# Fitting a nanobody to the strands and helices of HypC

The surface this nanobody covered on the hydrogenase assembly protein HypC had three parts: an N-terminal loop, a patch of strands rich in isoleucine, and a helical stretch where methionine and phenylalanine sat beside acidic side chains.

Target sequence: MCLAVPMKVIEIDGNQAKVEMGGTMRTVGLDIIDPLPKVGDYVIVHAGFVINIIDEAEAQVILQDFQQMFGDDYEALI

Starting nanobody: QVQLQESGGGLVQAGGSLRLSCAASGTILIIDAAGWYRQAPGKERELVASITDGGITKYADSVKGRFTISRDNAKNTVYLQMNSLKPEDTAVYYCAVLALRSGSNPYIYRYWGQGTQVTVSS

Predicted complex (target, then binder):
Amino acid sequence: MCLAVPMKVIEIDGNQAKVEMGGTMRTVGLDIIDPLPKVGDYVIVHAGFVINIIDEAEAQVILQDFQQMFGDDYEALI
Amino acid sequence: QVQLQESGGGLVQAGGSLRLSCAASGTILIIDAAGWYRQAPGKERELVASITDGGITKYADSVKGRFTISRDNAKNTVYLQMNSLKPEDTAVYYCAVLALRSGSNPYIYRYWGQGTQVTVSS
């Protein structure tokens, strides 16, 4: 499993979404989240499914914590 | 609530080894990332080693080749094996984790342990 960093929703297609962070894109399931996210939302993904929707400020705090722990190259670990 | 408990510190002669443990308990789905930090008296806390959920590691230059970070996901425990210890390694060692909490509003938080003293005598 990859790091569970916050990711931005860029596309929604039925029960799936494309999400992105640091140039990495993934397709994730929306089967267990209600209400559904919208394009532009930040989400937390676990085991291939969206499990929470968070705002941009919350996402940035989490990303800063990862950067502190792994340095400027942390995006390569996503 | 999530709690971290470090153990394994103590007094050891230079050249010796210690293994630190950091056990996480509470409402955790996964430890997404973990690190060991140290702080000597009068100095700023510094990152010693870090590890991702997938096992990718990073080390401070001062400990490369001597220290090994590892994790046991089934036990939610992170380890630091410290070999070839030097007096300069004397510090309080802290565990930190980025943990995905379980519950009705899952979220990623940073947690700190209380610290464990490592003293390396010459």
């Amino acid at each position: 499993m990859c790091l569970a960093v916050p990711m931005k929703v860029i596309e929604i297609d039925g029960n799936q979404a494309k999400v992105e962070m640091g140039g990495t894109m993934r397709t994730v399931g929306l089967d267990i989240i209600d209400p559904l996210p919208k394009v532009g939302d930040y989400v937390i993904v676990h085991a291939g499914f969206v499990i929470n929707i968070i705002d941009e400020a919350e996402a940035q705090v989490i990303l800063q914590d990862f950067q502190q722990m792994f340095g400027d190259d942390y995006e390569a670990l996503i | 609530q999530v709690q971290l408990q470090e153990s394994g510190g103590g007094l050891v002669q230079a050249g010796g080894s210690l293994r630190l443990s950091c056990a996480a308990s509470g409402t955790i789905l996964i430890i997404d990332a973990a690190g060991w930090y140290r702080q000597a008296p009068g100095k700023e806390r510094e990152l010693v080693a870090s590890i991702t959920d997938g096992g990718i590691t990073k080390y401070a230059d001062s400990v490369k080749g001597r220290f090994t970070i590892s994790r046991d996901n089934a036990k939610n425990t992170v380890y630091l094996q410290m070999n070839s210890l030097k007096p300069e390694d004397t510090a309080v060692y802290y565990c930190a984790v980025l943990a995905l909490r379980s519950g009705s509003n899952p979220y990623i938080y940073r947690y700190w342990g209380q610290g464990t003293q490592v003293t390396v005598s010459s």

Nothing was tested at the bench, so every structure and every effect on binding here is a computed prediction. Residues are numbered sequentially along each chain, without an antibody numbering scheme.

At the start, the binder's first recognition loop, CDR1, reached target L3, A4, H46, F66 and F70. CDR2 lay mainly against target M69, F70 and L77, while CDR3 spanned the strands and the helical face from target E58 to M69. A script chose the changes and built each variant on the running best.

## The helical face and the N-terminal loop

L98I/Y107N changed CDR3, where L98 rested on target D65, F66 and M69, and Y107 on target I54, E58 and I62. The prediction flagged it as probably tighter than the starting design, and it became the running best. Binder I98 kept the same partners, N107 only grazed the target, and P106 settled against target N52. Isoleucine may have fitted the helix better, or the tyrosine may have been too bulky, but the two effects could not be separated.

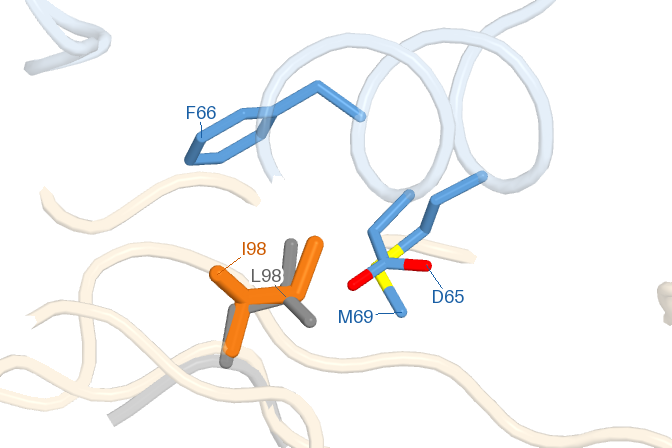
L98I beside target D65, F66 and M69, with the old side chain gray, the new one orange and target residues blue. Here and below, any dashes link polar atoms that lie close in one sampled model; a bond that most other predictions lack is treated as absent in the text.

I56V/A96L shortened a CDR2 residue that touched target L77 and enlarged a CDR3 residue that just brushed target M69. Its affinity was estimated to be close to that of the running best, and it was set aside. Binder V56 let go of the target and P106 lost its packing, while L96 reached target D65 and M69. Gains and losses may have cancelled.

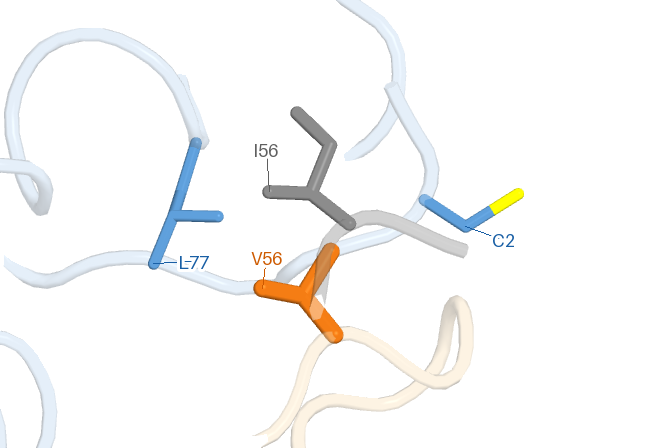
I56V with target C2 and L77.

D32N removed the charge from a CDR1 residue that touched target L3, A4 and F66 and hydrogen-bonded to the A4 backbone. My read of the prediction was probably no real difference, and D32 stayed. Asparagine kept the backbone bond and the contact with target F66, though not L3, suggesting that a similar shape sufficed in this design.

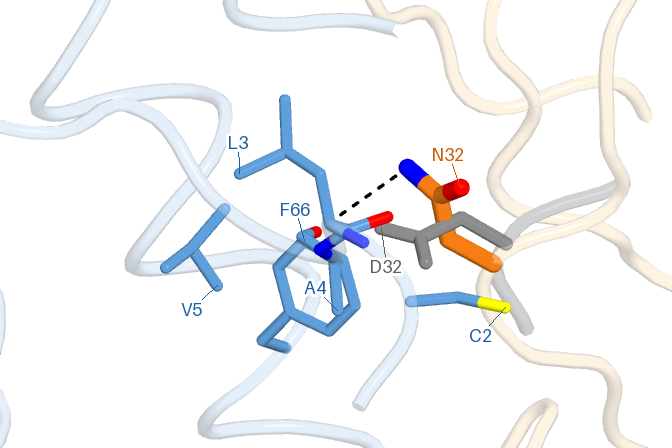
D32N among target L3, A4, V5 and F66.

L29H/I98R altered binder L29, which skimmed target H46, and I98, which sat on target D65, F66 and M69. In this binder, the pair was predicted to reduce binding sharply. No reliable bound arrangement emerged, so there were no new contacts to read. Despite the nearby aspartate, a long, charged arginine may have suited this greasy site poorly, though the histidine could also have contributed.

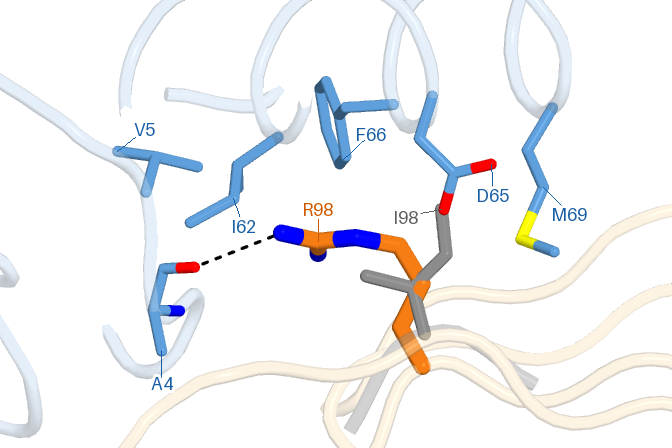
I98R near target I62, D65, F66 and M69.

## Around target M69 and F70

S50N/T52S changed CDR2. Binder S50 touched target M69 and F70 and hydrogen-bonded to the M69 backbone, while T52 lay against target F70 and L77. In silico, affinity declined relative to the running best. Binder S52 kept its partners and N50 kept the bond, but N50 and framework L47 no longer nestled against target M69, and binder K58 lost target F70. The larger asparagine may have disturbed a close fit.

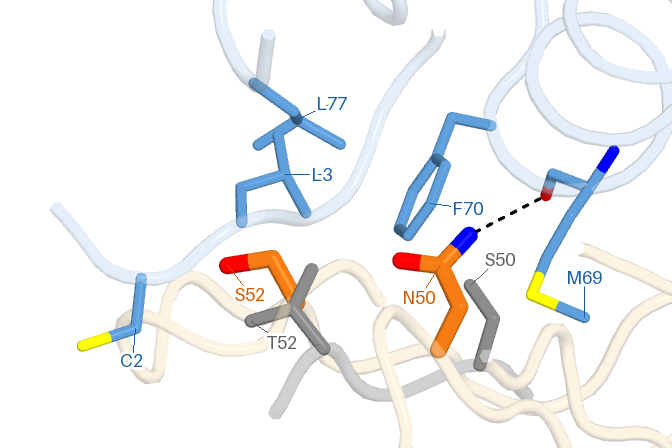
S50N/T52S with target M69, F70 and L77.

G35L/K58M replaced binder G35, which scarcely met target M69, and K58, which leaned on target F70 and bonded to its backbone. It was flagged as probably far looser than the running best, with no dependable model of the complex. Leucine may have been too large for a glycine's place, and methionine's side chain could not donate lysine's hydrogen bond.

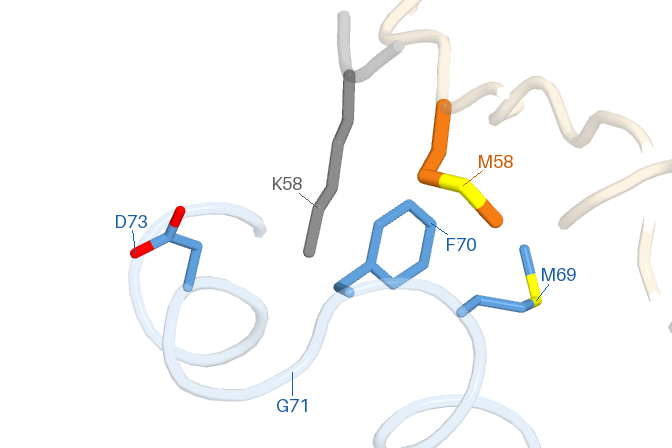
K58M near target M69, F70, G71 and D73.

K58N/L100I/N105P changed that same lysine along with binder L100, which touched target H46 and I51, and binder N105, which hydrogen-bonded to target N52. Affinity was estimated to be higher than that of the running best, and all three changes were carried forward.

Binder N58 still touched target F70 but now bonded to the M69 backbone. In CDR3, I100 moved onto target I44, P105 rested on target N52, and I108 picked up target F66. A proline next to binder P106 may have stiffened the loop in a useful shape, although no single change could take the credit.

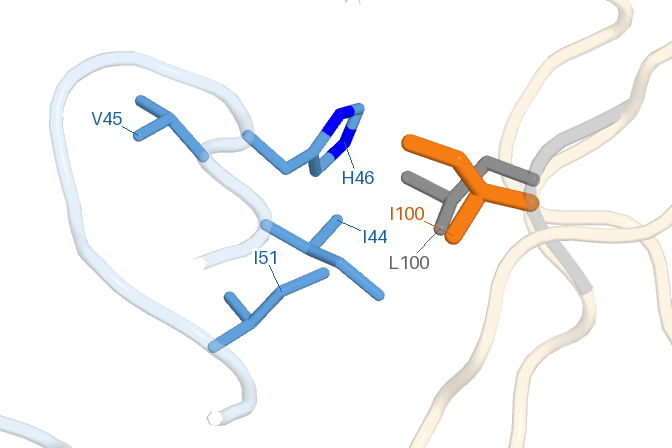
L100I beside target I44, V45, H46 and I51.

S50I/N58S replaced binder side chains that both bonded to the backbone of target M69 and touched F70. I read the computed result as probably a large loss in affinity. Binder I50 touched only target F70, and S58 made no lasting contact. Framework Y37 took up a bond to target M69, while L47 lost its hold there. The target's backbone probably needed well-placed polar partners in CDR2.

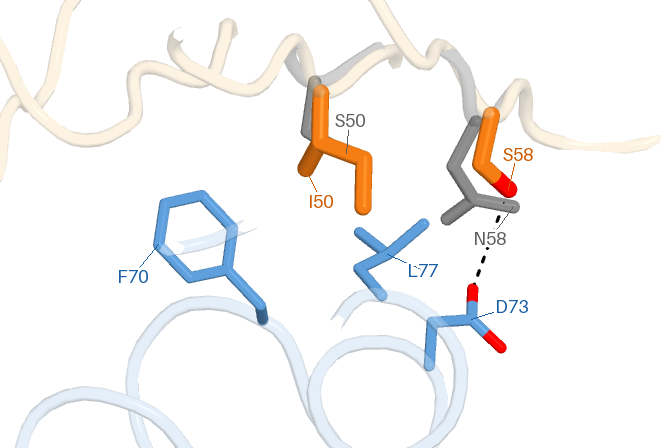
S50I/N58S with target F70, D73 and L77, the old binder laid onto the new pose.

## Between the strands and the helix

I108L moved a methyl branch in a CDR3 residue lodged against target I44, I62 and F66. In this binder, that change alone was predicted to reduce binding greatly. Leucine kept target I44 and I62 and gained A4 and P6, but lost F66. Isoleucine branches closer to the backbone, and that shape probably fitted this junction better.

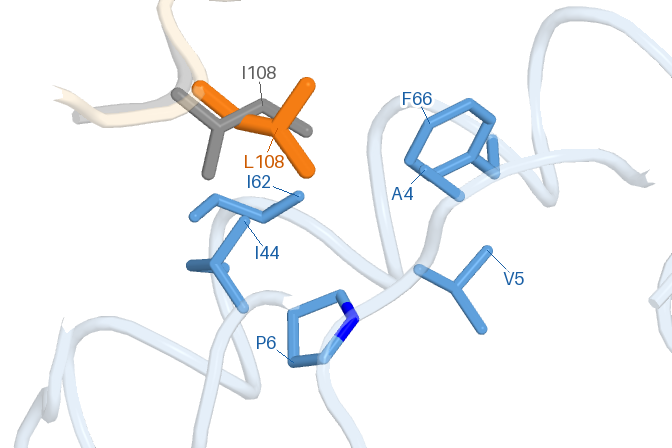
I108L among target A4, P6, I44, I62 and F66.

A34I/P106L/N107S altered binder P106, which sat on target I51 and bonded through its backbone to target N52. The other positions made only glancing contact, binder A34 with target M69 and binder N107 with the target's strands and E58. In silico, affinity fell far below that of the running best. Binder S107 gained a bond to target E58, and L106 kept its backbone bond but left target I51. A floppier CDR3, or crowding around binder I34, could have been responsible.

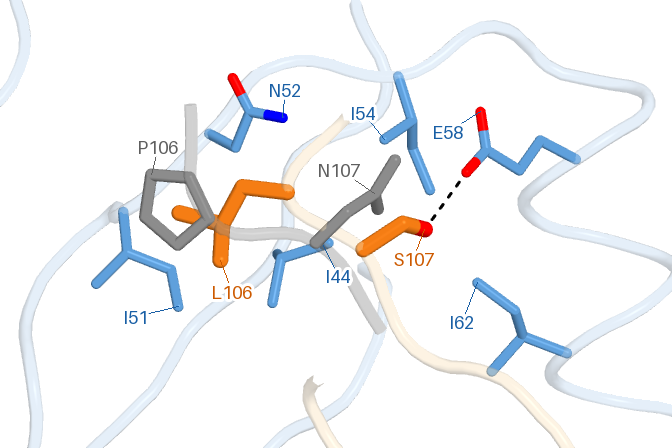
P106L/N107S with target I51, N52, I54 and E58.

## Target D65 and the neighboring helical surface

S50R/I51G/R110E changed binder S50, on target M69 and F70; binder I51, which hardly reached F70; and binder R110, which formed a salt bridge with target D65 and a hydrogen bond with Q68. The prediction flagged it as probably much looser than the running best. No trustworthy pose was found. Bulk at position 50, a destabilizing glycine and repulsion between binder E110 and target D65 were all plausible causes.

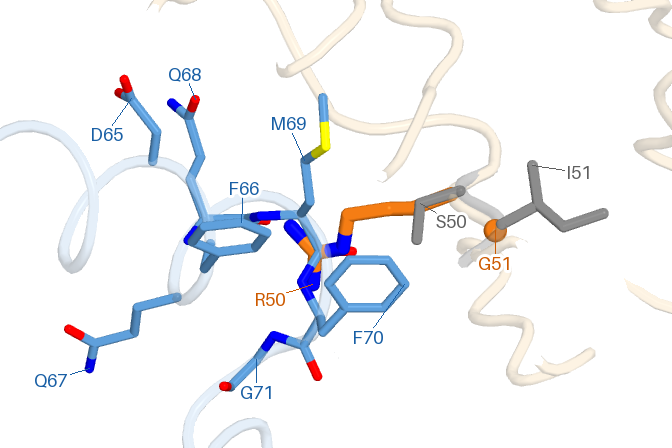
S50R/I51G near target Q68, M69 and F70, the variant laid onto the earlier design's pose.

I56T/I98N/R110Y changed the binder's contact with target L77, its isoleucine on target D65, F66 and M69, and its salt bridge to D65. Affinity was estimated to be far lower than that of the running best. The binder could not be placed with confidence. As with arginine earlier, a polar residue at binder position 98 may have been costly, but the other changes clouded that reading.

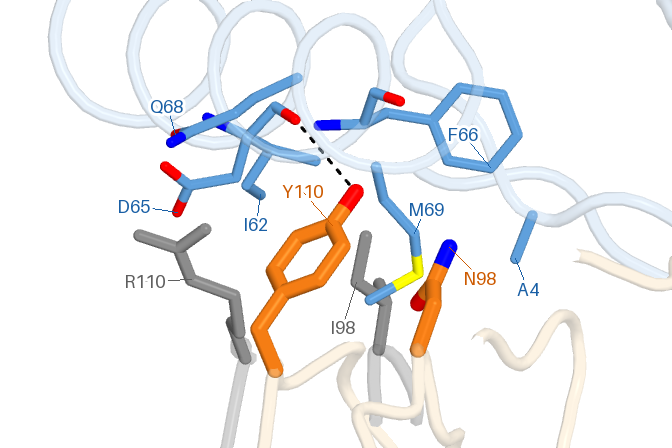
I98N/R110Y beside target D65, F66, Q68 and M69.

## The target's loop and strands, and the edge of F70

L29D/I51R/I108L put charges at binder L29, which grazed target H46 and I51, and binder I51, which grazed target F70. It also replaced the binder isoleucine on target I44, I62 and F66. My read of the model was probably a steep loss in affinity. Neither charge found a firm partner, and binder L108 again traded target F66 for A4 and P6. Given its result alone, I108L may have been enough to explain the drop.

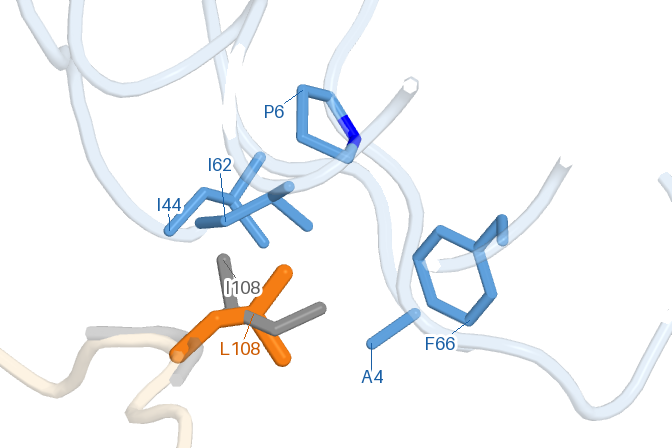
I108L with target A4, P6, I44, I62 and F66.

D32N came up again, now on a design carrying K58N/L100I/N105P, in which binder D32 touched target A4 and F66 and bonded to the A4 backbone. In this binder, it was predicted to reduce binding. The bond survived, but binder N32, A33 and I108 were all out of contact with target F66. That might explain the difference from the earlier, neutral D32N, which had kept its hold on F66.

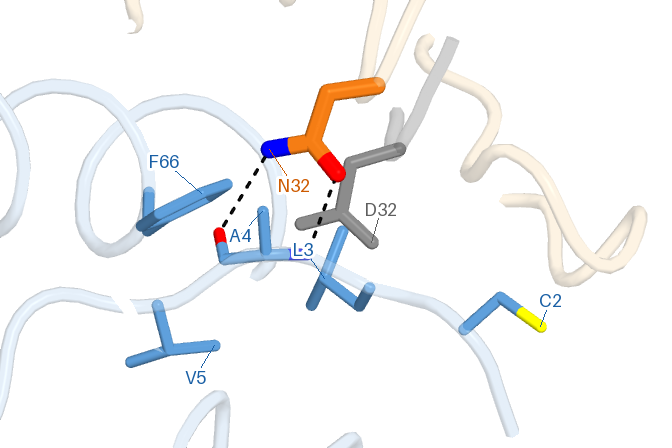
D32N beside target L3, A4, V5 and F66.

P106T replaced the CDR3 proline that rested on target I51 and bonded through its backbone to target N52. Computed affinity declined relative to the running best. The bond remained, but the contact with target I51 disappeared, and binder P105 came off target N52. The ring probably supplied both a nonpolar surface and a brace for the loop.

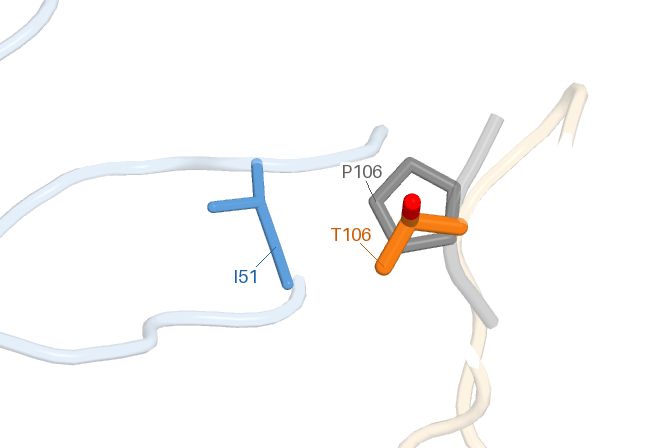
P106T next to target I51.

I51Y enlarged the binder's own I51, which had only a faint contact with target F70. It was flagged in the modelling as probably far looser than the running best. Tyrosine engaged the target no more than isoleucine had, and the scattered shifts elsewhere did not explain so large a loss. The isoleucine may have supported CDR2 from within.

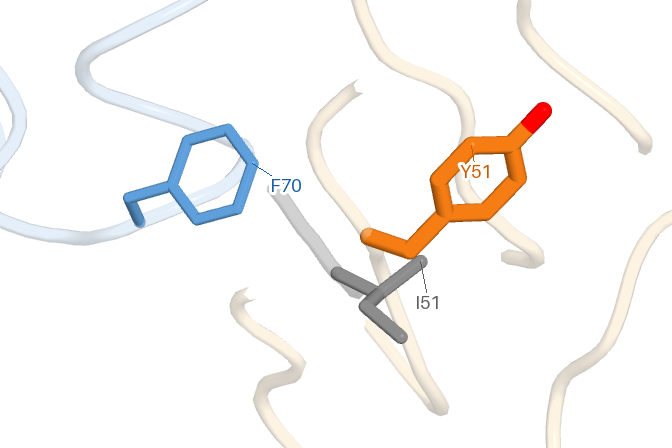
Binder I51Y with target F70.

## Where CDR1 and CDR3 met the target

D32G/R110T removed the binder side chain that met target A4 and F66 and shortened the one that met target D65 and Q68. Affinity was estimated to be close to that of the running best, which stayed in place. Binder G32 only brushed target A4, while T110 hydrogen-bonded to target D65. Binder I100 and I108 both gained contact with target A4, perhaps making up for the lost backbone bond and salt bridge.

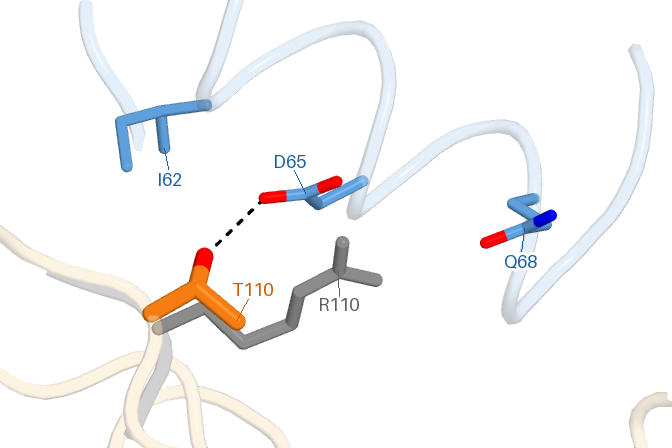
R110T beside target I62, D65 and Q68.

A34Y/P106D changed binder A34, on the fringe of target M69, and the proline that met target I51 and N52. My read on this prediction was probably a large loss in affinity. No convincing complex emerged. The result fitted the other replacements of binder P106, though a bulky tyrosine could also have distorted CDR1.

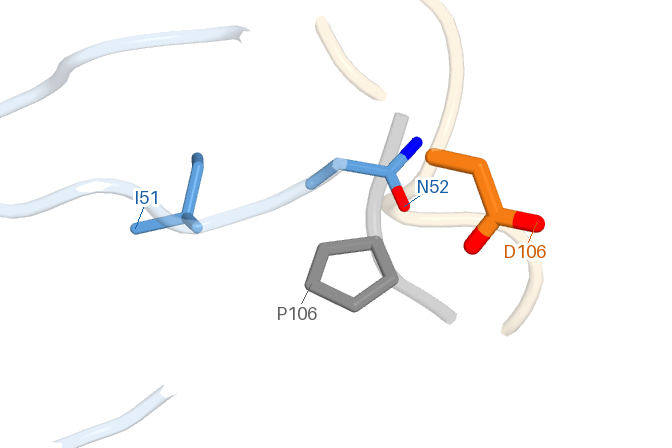
P106D near target I51 and N52.

Y109G stripped the ring from a CDR3 residue that only skimmed target I62. In this binder, it was predicted to boost binding, and it became the running best. Glycine also just skimmed target I62, so contact at that position did not explain the gain. Less bulk or a freer backbone may have helped its binder neighbors I108 and R110 settle.

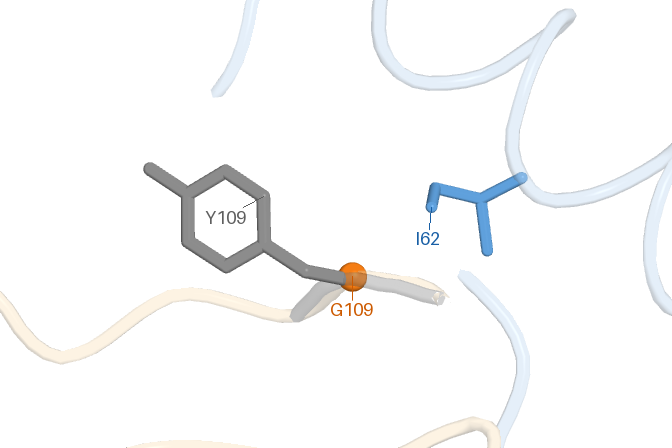
Y109G with target I62.

## The whole interface

The best design overall carried K58N/L98I/L100I/N105P/Y107N/Y109G. It was predicted to bind far better than the starting nanobody, and its interface was modelled with confidence.

Final nanobody: QVQLQESGGGLVQAGGSLRLSCAASGTILIIDAAGWYRQAPGKERELVASITDGGITNYADSVKGRFTISRDNAKNTVYLQMNSLKPEDTAVYYCAVIAIRSGSPPNIGRYWGQGTQVTVSS

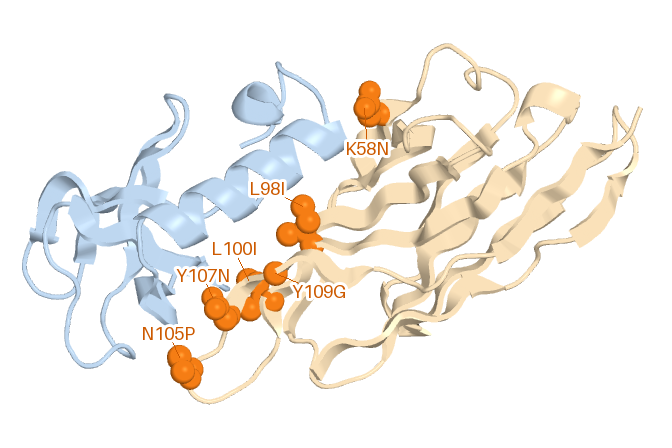
The final complex, with the target pale blue, the binder pale orange and side chains that differ from the start as orange spheres.

The predictions favored branched, nonpolar side chains at the center of the site: binder I98 against target F66 and M69, I100 against target I44, and I108 against target I44, I62 and F66. The evidence was most direct at position 108, where even leucine fared much worse. Along the target's strands they favored proline at binder position 106, with another at 105 as part of a combined gain.

Around target M69 and F70, they favored compact polar residues, binder S50 and N58, that could reach the target's backbone. Target D65 was served by arginine at binder position 110, although threonine was tolerated alongside D32G. Side chains that hardly met the target mattered too, with isoleucine preferred at binder position 51 and glycine over tyrosine at 109.

The predictions argued against replacing binder I51, P106 or I108. More tentatively, because these changes only came in combinations, they also argued against polar residues at binder position 98 and added bulk at 34, 35 or 50.